# Side-chain changes in a minibinder against a PTS EIIA domain

The starting design was a helical, 69-residue minibinder set against a PTS EIIA type-1 domain-containing protein from Bacillota.

Target sequence: MNFLDKLIHKDNHSILAVTHGKVLHIEKIPDHAFSNRLIGDGLAIEINSPHIYAPCTGTINSIASTRHAFTILLENGVEILVHIGLNTSKPNEHDFNYHVNVGDHITPDTHILTLSQQFLHSHQFKVITPIIILNSHEHPIKIMTTSSYTKKGKTLFTYK

Starting design: MTLAERLIVAGKKFVEKIAAMDELSDSEKMEKIIEYTKKLKEYDLTPAEIAKVTRMTLNFFLMTSLPAN

Backbone model:
């Protein structure tokens, strides 16, 4: 498919890595709610960098009161959860420095938040970060990455 | 409202009650909410509806884990 055809037939059904790190398939996430797909379907990245970018184009739908998680609503009705760390609902006011607000339109180039070095250090630079389609029953995952490591902007999975 | 929609509302109210229990850790709160969602099988819901109510209830907790005052 040439460049013009790709532009006309945009595939907006790709979810991208928010930063670089090791890929954990969902069954390997050490949290029962995620690993049993109770929250939805997806995977996690063990984050070792402070910069979190948007995994898709959409609108920031919510930011957790403890600031460790956010959701994105896509125009097609898909809702994506990015949950930074496990058991991170107890905030330190400096750990999650957001650069966006609820209602903001975002693209994969958008820098969503910066994690503090203290937070990263306390997790030994292995911050397990689930990236989940919340309504995965309506939008099942089609193709999942087979790579064990990813970089910001690389495709993690596609959905139907 | 459908039965599933009513159960989503009930689930959110249950989450708010559990979140306010300062004596429980976040892990203990999540466990209680998961146990609550297991009872959805007792209702006249399709498997897809059970999955939807479960995820919406748990996600509401994940996004609203406010410190109780």
């Amino acid at each position: 498919m040439n460049f013009l055809d790709k532009l006309i037939h945009k595939d907006n059904h790709s979810i991208l890595a928010v930063t670089h790190g090791k890929v954990l398939h969902i069954e390997k996430i050490p949290d029962h709610a995620f690993s049993n797909r109770l929250i939805g379907d997806g995977l996690a990245i063990e984050i070792n960098s402070p910069h979190i970018y948007a995994p898709c184009t959409g609108t920031i739908n919510s930011i957790a009161s403890t600031r460790h998680a956010f959701t994105i609503l896509l125009e097609n009705g898909v809702e994506i959860l990015v949950h930074i760390g496990l058991n991170t609902s107890k905030p330190n006011e400096h750990d999650f420095n957001y650069h966006v607000n609820v209602g903001d339109h975002i693209t994969p180039d958008t820098h969503i938040l910066t994690l503090s070095q203290q937070f990263l250090h306390s997790h030994q630079f292995k911050v397990i970060t689930p990236i989940i389609i919340l309504n995965s029953h309506e939008h099942p995952i089609k193709i999942m990455t087979t790579s064990s490591y990813t970089k910001k902007g690389k495709t993690l999975f596609t959905y139907k | 409202m459908t039965l599933a929609e009513r159960l989503i509302v009930a689930g959110k109210k249950f989450v708010e009650k559990i979140a306010a229990m300062d004596e429980l850790s976040d892990s203990e709160k999540m466990e209680k909410i998961i146990e609550y969602t297991k009872k959805l099988k007792e209702y006249d819901l399709t498997p897809a509806e059970i999955a939807k109510v479960t995820r919406m209830t748990l996600n509401f907790f994940l996004m609203t884990s406010l410190p109780a005052n």

The binder's second helix lay against target Ala33 and Leu38, while its third covered a largely hydrophobic patch formed by Leu38, Ile39, His83 and Leu134. In the following loop, binder Met63 rested among target residues 62–64 and 69–71. All structures were computed, and every statement about binding comes from those predictions, with no measurement behind it.

## Methionine 30 to isoleucine

Binder Met30, in the second helix, touched target Ala33. With isoleucine there, predicted binding was weaker, and the starting design remained the current lead. The variant could not be placed reliably, leaving the cause unclear.

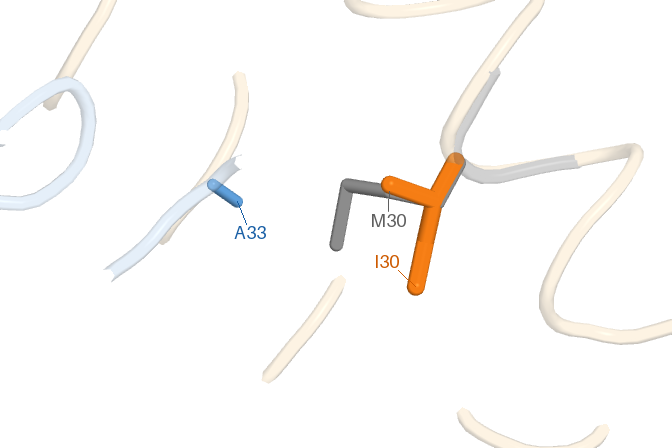
Methionine 30 to isoleucine, overlaid on the earlier pose, with the old side chain gray, the new one orange and target Ala33 blue. The close-ups each come from a single predicted structure, whose polar contacts are dashed; the text goes by what most predictions agree on, which may be fewer bonds.

## Asparagine 59 to leucine

Binder Asn59, in the third helix, lay against target Leu134. Leucine was predicted to stabilize the complex greatly, and this design became the current lead. Leu59 kept that contact and also reached target Leu81, probably suiting these nonpolar neighbours better than an amide, which is costly to remove from water.

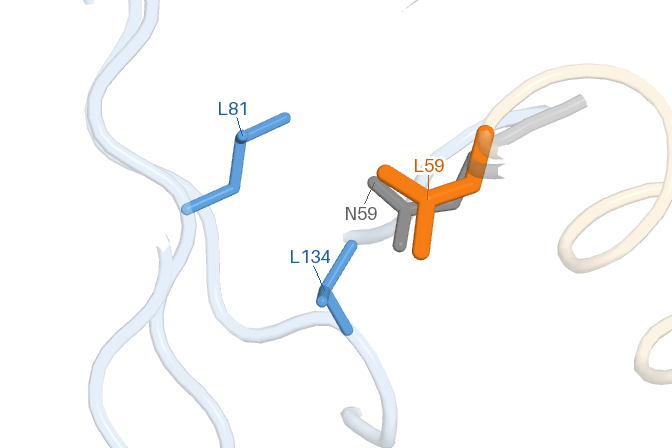
Asparagine 59 to leucine, beside target Leu81 and Leu134.

## Leucine 62 to glutamine and serine 65 to isoleucine

Binder Leu62, in the third helix, met target Ile39 and His83, while the binder's loop residue Ser65 grazed target Ser65 and Thr66. Predicted binding was much weaker after both changes. Gln62 hydrogen-bonded to target His83 and Ile65 reached Ser89, but binder Thr54 left target Leu38. Burying a polar amide may have contributed.

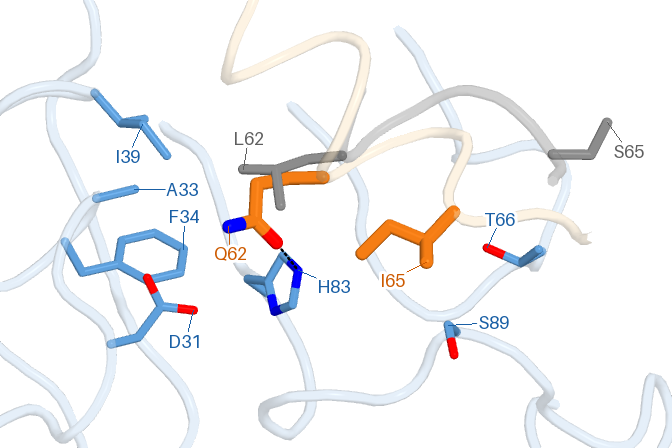
Leucine 62 to glutamine and serine 65 to isoleucine, near target Phe34, Ile39, His83 and Ser89.

## Leucine 58 to phenylalanine and leucine 62 to aspartate

Binder Leu58 covered target Leu38 and Ile39, a helical turn from Leu62 on Ile39 and His83. The pair of changes was predicted to destabilize the complex severely. No dependable pose emerged; crowding by the ring or burial of the charge could have been responsible.

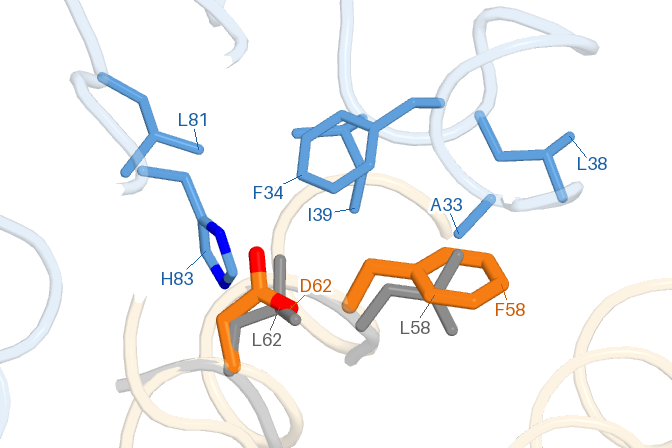
Leucine 58 to phenylalanine and leucine 62 to aspartate, overlaid on the earlier pose near target Leu38, Ile39 and His83.

## Leucine 59 to proline

Binder Leu59 bridged target Leu81 and Leu134. Proline made predicted binding far weaker, and the binder's placement became uncertain. Lacking a backbone amide hydrogen, proline probably disrupted the third helix.

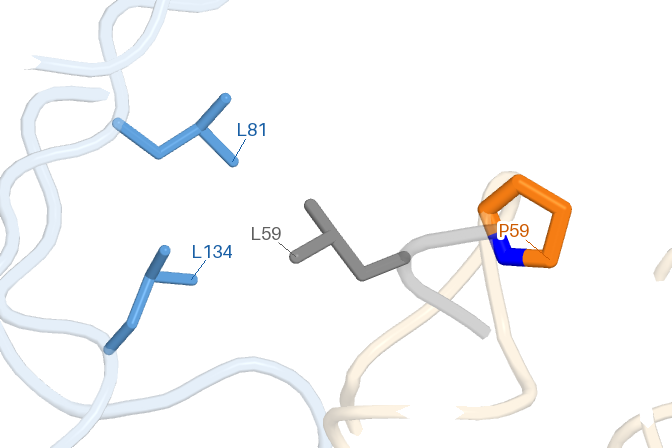
Leucine 59 to proline, overlaid on the earlier pose beside target Leu81 and Leu134.

## Leucine 62 to valine and serine 65 to tyrosine

Binder Leu62 contacted target Ile39 and His83, whereas binder Ser65 only skimmed the target. This design had much weaker predicted binding. Val62 retained His83 but lost Ile39, and Tyr65 found no lasting partner. Valine may have been too short, although its effect was not isolated.

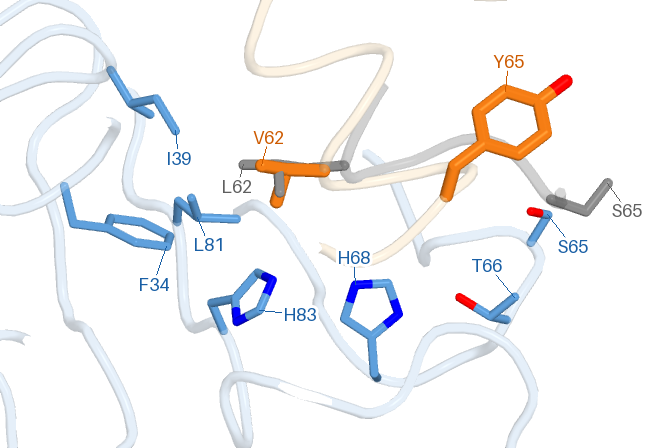
Leucine 62 to valine and serine 65 to tyrosine, near target Ile39, Thr66 and His83.

## Methionine 30 to valine and threonine 64 to proline

Binder Met30 rested on target Ala33, and Thr64, in the binder's loop, brushed target Ser65. Together the changes gave stronger predicted binding and joined Leu59 in the current lead. Both new residues made only light contact, but the pose shifted. Binder Asp22 formed a salt bridge with target Lys90, and binder Asp26 and Glu31 reached target Asn87 and His32, respectively, while binder Met63 lost its backbone hydrogen bond to target Ser65. Proline may have stiffened the loop, though neither change could be credited alone.

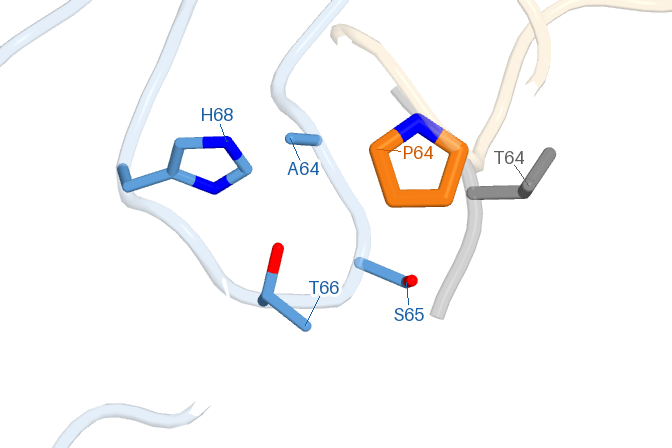
Threonine 64 to proline, beside target Ala64, Ser65, Thr66 and His68.

## Leucine 62 to glutamine

In the shifted pose, binder Leu62 sat against target Phe34 and Ile39. Glutamine alone was predicted to destabilize the complex. It kept both contacts and added a hydrogen bond to target His83, which apparently did not repay the cost of placing a polar group among hydrophobic residues.

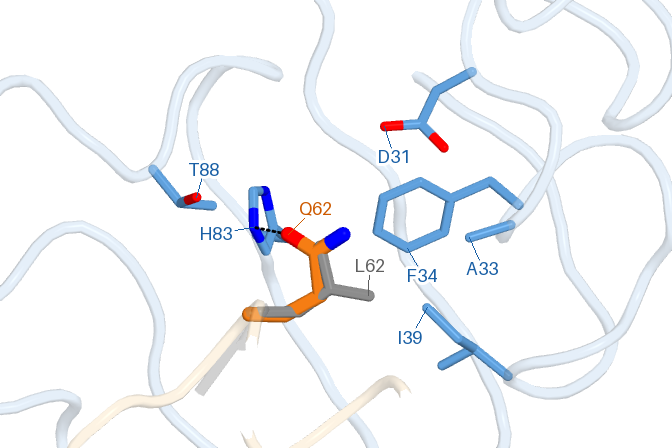
Leucine 62 to glutamine, among target Phe34, Ile39 and His83.

## Leucine 59 to serine and leucine 62 to serine

Between them, binder Leu59 and Leu62 covered target Phe34, Ile39 and Leu134. With serine at both positions, predicted binding was far weaker. The model gave no reliable placement, plausibly because small polar side chains could not cover the hydrophobic patch.

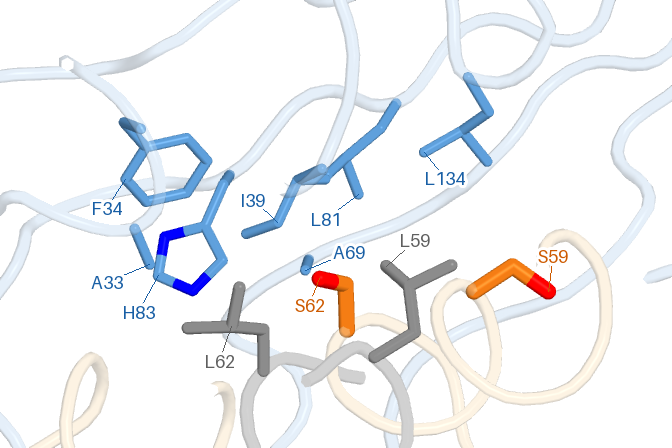
Leucine 59 to serine and leucine 62 to serine, near target Phe34, Ile39 and Leu134.

## Arginine 55 to valine

Binder Arg55, in the third helix, lay along target Ile39 and Leu134. A large destabilization was predicted for valine. It still touched both residues, but binder Asp22, Asp26 and Thr54 lost contacts with target Lys90, Asn87 and Leu38, respectively. A short, branched side chain, less suited to a helix, may have altered how the binder was seated.

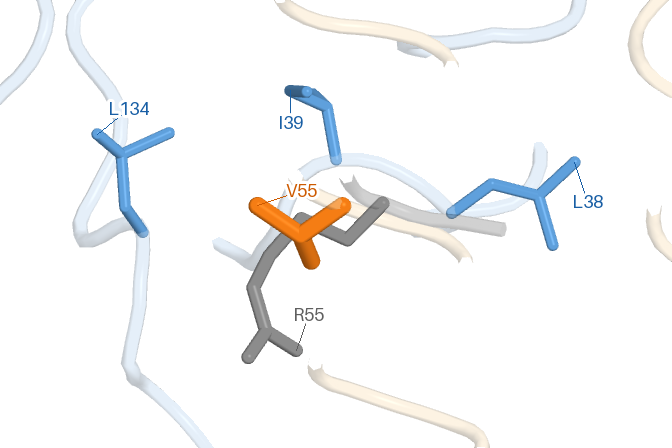
Arginine 55 to valine, beside target Leu38, Ile39 and Leu134.

## Lysine 29 to tyrosine and proline 64 to serine

Binder Lys29 sat near the like charge of target Lys90, and binder Pro64 skimmed the target loop around Thr66. Predicted binding became much weaker. Tyr29 made no steady contact, Ser64 grazed target Ser65, and the salt bridge to Lys90 disappeared. Greater loop flexibility may have outweighed any relief of charge repulsion.

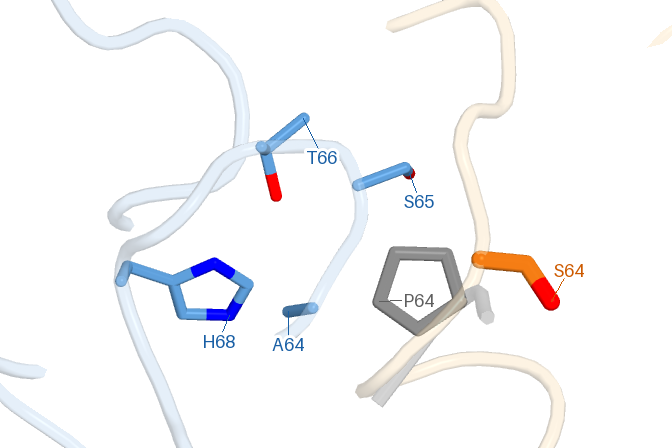
Proline 64 to serine, beside target Ala64, Ser65, Thr66 and His68.

## Aspartate 26 to threonine and glutamate 31 to lysine

In the second helix, binder Asp26 hydrogen-bonded to target Thr88 and Ser89, and binder Glu31 to target His32. Replacing both was predicted to destabilize the complex greatly. Thr26 touched target Asn87 without those bonds, and Lys31 had no stable partner. The lost bonds or the more positive charge could have contributed.

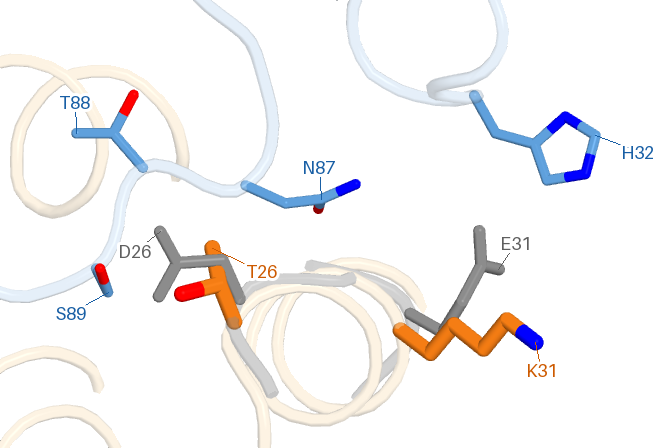
Aspartate 26 to threonine and glutamate 31 to lysine, near target His32, Asn87, Thr88 and Ser89.

## Valine 30 to arginine and leucine 62 to tyrosine

Binder Val30 lightly touched target Asp31 and Ala33, while binder Leu62 met Phe34 and Ile39. Predicted binding was essentially unchanged, so the current lead stayed. Arg30 formed a salt bridge with target Asp31, and Tyr62 hydrogen-bonded to the same residue while spreading across the hydrophobic patch. Contacts lost at target Lys90, Asn87 and His32 may have offset these gains.

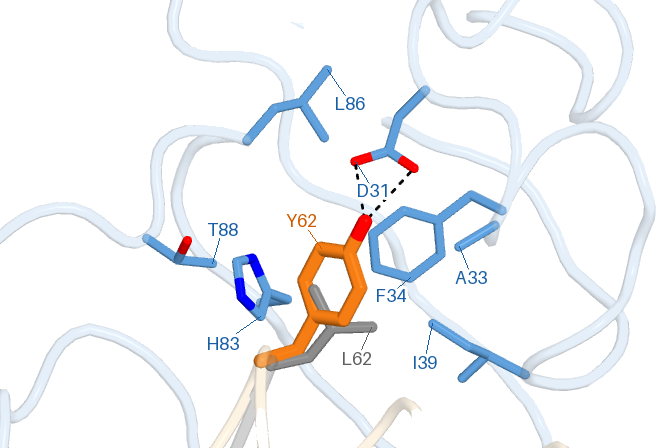
Leucine 62 to tyrosine, among target Asp31, Phe34, Ile39 and His83.

## Aspartate 26 to proline and serine 65 to glutamine

Binder Asp26 hydrogen-bonded to target Thr88 and Ser89, and binder Ser65 brushed target Ser65. The changes left predicted binding about the same and were not carried forward. Pro26 lay against target Asn87 and Ser89, while Gln65 stayed peripheral. Proline is often tolerated at the start of a helix, and its contacts may have substituted for the hydrogen bonds.

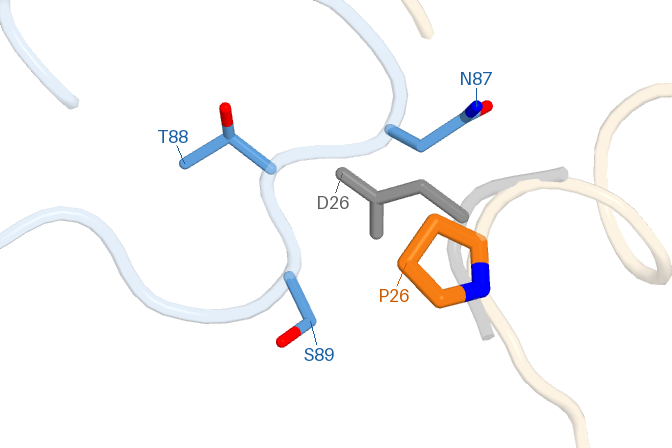
Aspartate 26 to proline, beside target Asn87, Thr88 and Ser89.

## Arginine 55 to leucine and leucine 58 to glutamate

Binder Arg55 contacted target Ile39 and Leu134, and binder Leu58 covered Ala33, Leu38 and Ile39. Far weaker binding was predicted for this design, which had no trustworthy pose. A carboxylate facing nonpolar residues was a plausible cause, although losing the arginine may also have mattered.

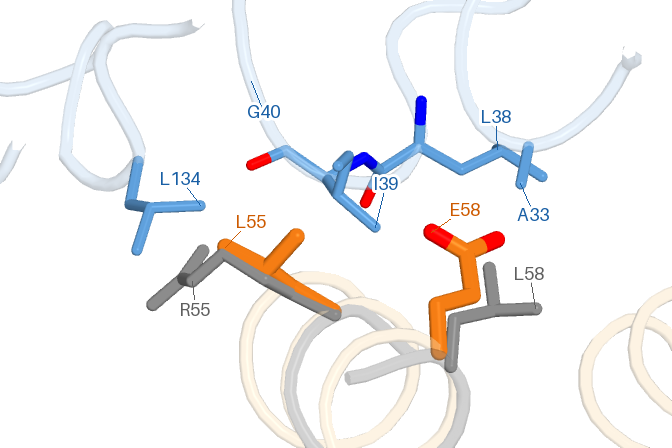
Arginine 55 to leucine and leucine 58 to glutamate, overlaid on the earlier pose near target Leu38, Ile39 and Leu134.

## Aspartate 26 to phenylalanine and isoleucine 34 to leucine

Binder Asp26 engaged target residues 87–89, and Ile34, further along the second helix, touched target His32 and Leu38. The combination was predicted to destabilize the complex severely. The pose shifted, taking Phe26 to target Asp31, Ala33, Phe34 and Ile39, while Leu34 kept only Leu38. The ring may have competed with the third helix, since binder Arg55 lost target Ile39.

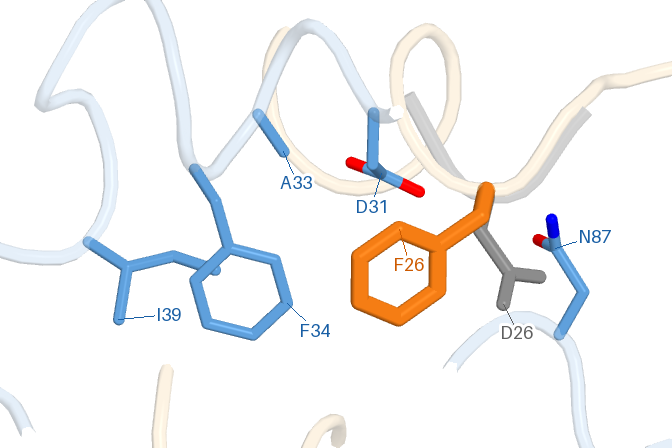
Aspartate 26 to phenylalanine, with the old binder overlaid on the new pose near target Phe34, Ile39 and Asn87.

## Isoleucine 34 to lysine

Binder Ile34 spanned target His32 and Leu38. With lysine, predicted binding was much weaker. Lys34 retained only Leu38, and binder Glu31 also stopped resting against His32, suggesting that a flexible, charged side chain supported this edge poorly.

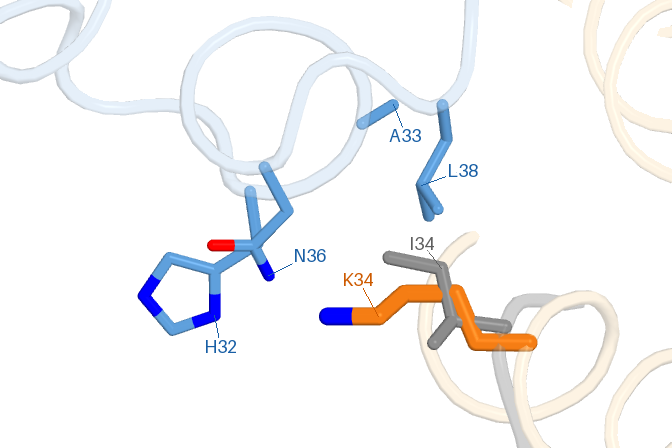
Isoleucine 34 to lysine, near target His32, Ala33, Asn36 and Leu38.

## Serine 27 to alanine and leucine 66 to proline

Binder Ser27 made a backbone hydrogen bond to target Asn87, and binder Leu66 grazed target Ser62. Predicted binding held steady, and the current lead was retained. Ala27 only brushed Asn87 and Pro66 had no persistent contact, so the original interactions probably contributed little.

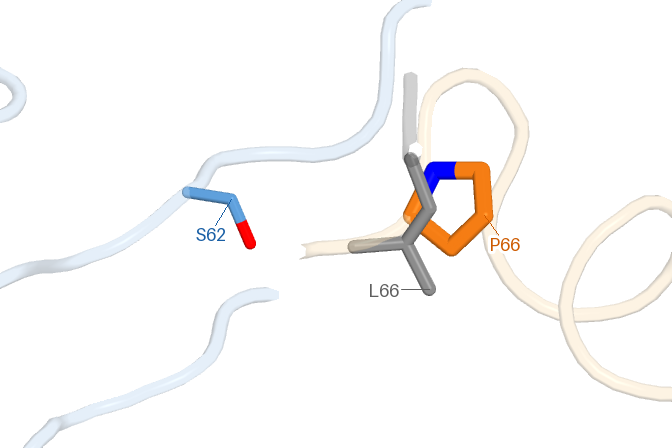
Leucine 66 to proline, near target Ser62.

## Isoleucine 34 to leucine

Binder Ile34, in contact with target His32 and Leu38, was exchanged for its isomer alone. The change was predicted to destabilize the complex. Leu34 kept His32 but lost Leu38, suggesting that side-chain shape mattered here as well as hydrophobicity.

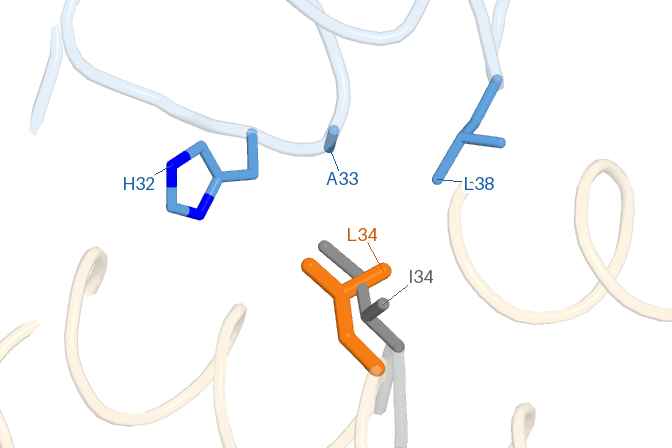
Isoleucine 34 to leucine, beside target His32, Ala33 and Leu38.

## The final design and what the target favored

The best design carried methionine 30 to valine, asparagine 59 to leucine and threonine 64 to proline. Its interface was modelled with confidence, and its predicted binding was far stronger than that of the starting design.

Final design: MTLAERLIVAGKKFVEKIAAMDELSDSEKVEKIIEYTKKLKEYDLTPAEIAKVTRMTLLFFLMPSLPAN

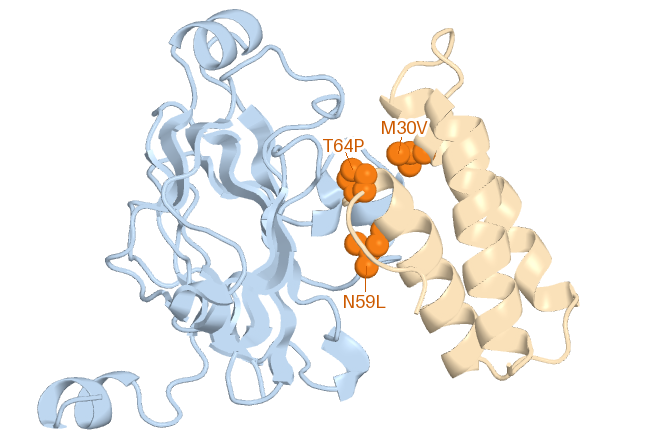
The final complex, with the target pale blue, the binder pale orange and the side chains that differ from the start as orange spheres.

The predictions favored a hydrophobic face on the binder's third helix, with leucines at 58, 59 and 62 covering target Ala33, Phe34, Leu38, Ile39 and Leu134. Leucine at 59 gave the clearest gain, and tyrosine at 62 was tolerated alongside arginine at 30. Beside this core, binder position 55 favored the long arginine over valine, and position 34 favored isoleucine over leucine or lysine. Binder Met63 made broad contact but was never varied.

At the rim, the predictions favored binder Val30 together with Pro64, in a pose where binder Asp22, Asp26 and Glu31 met polar or charged partners. Some of these contacts were replaceable, and added hydrogen bonds did not ensure stronger predicted binding. The designs to avoid, on this computed evidence, were those with small, charged or amide side chains in place of the core leucines, proline within the third helix, or a charge at position 34.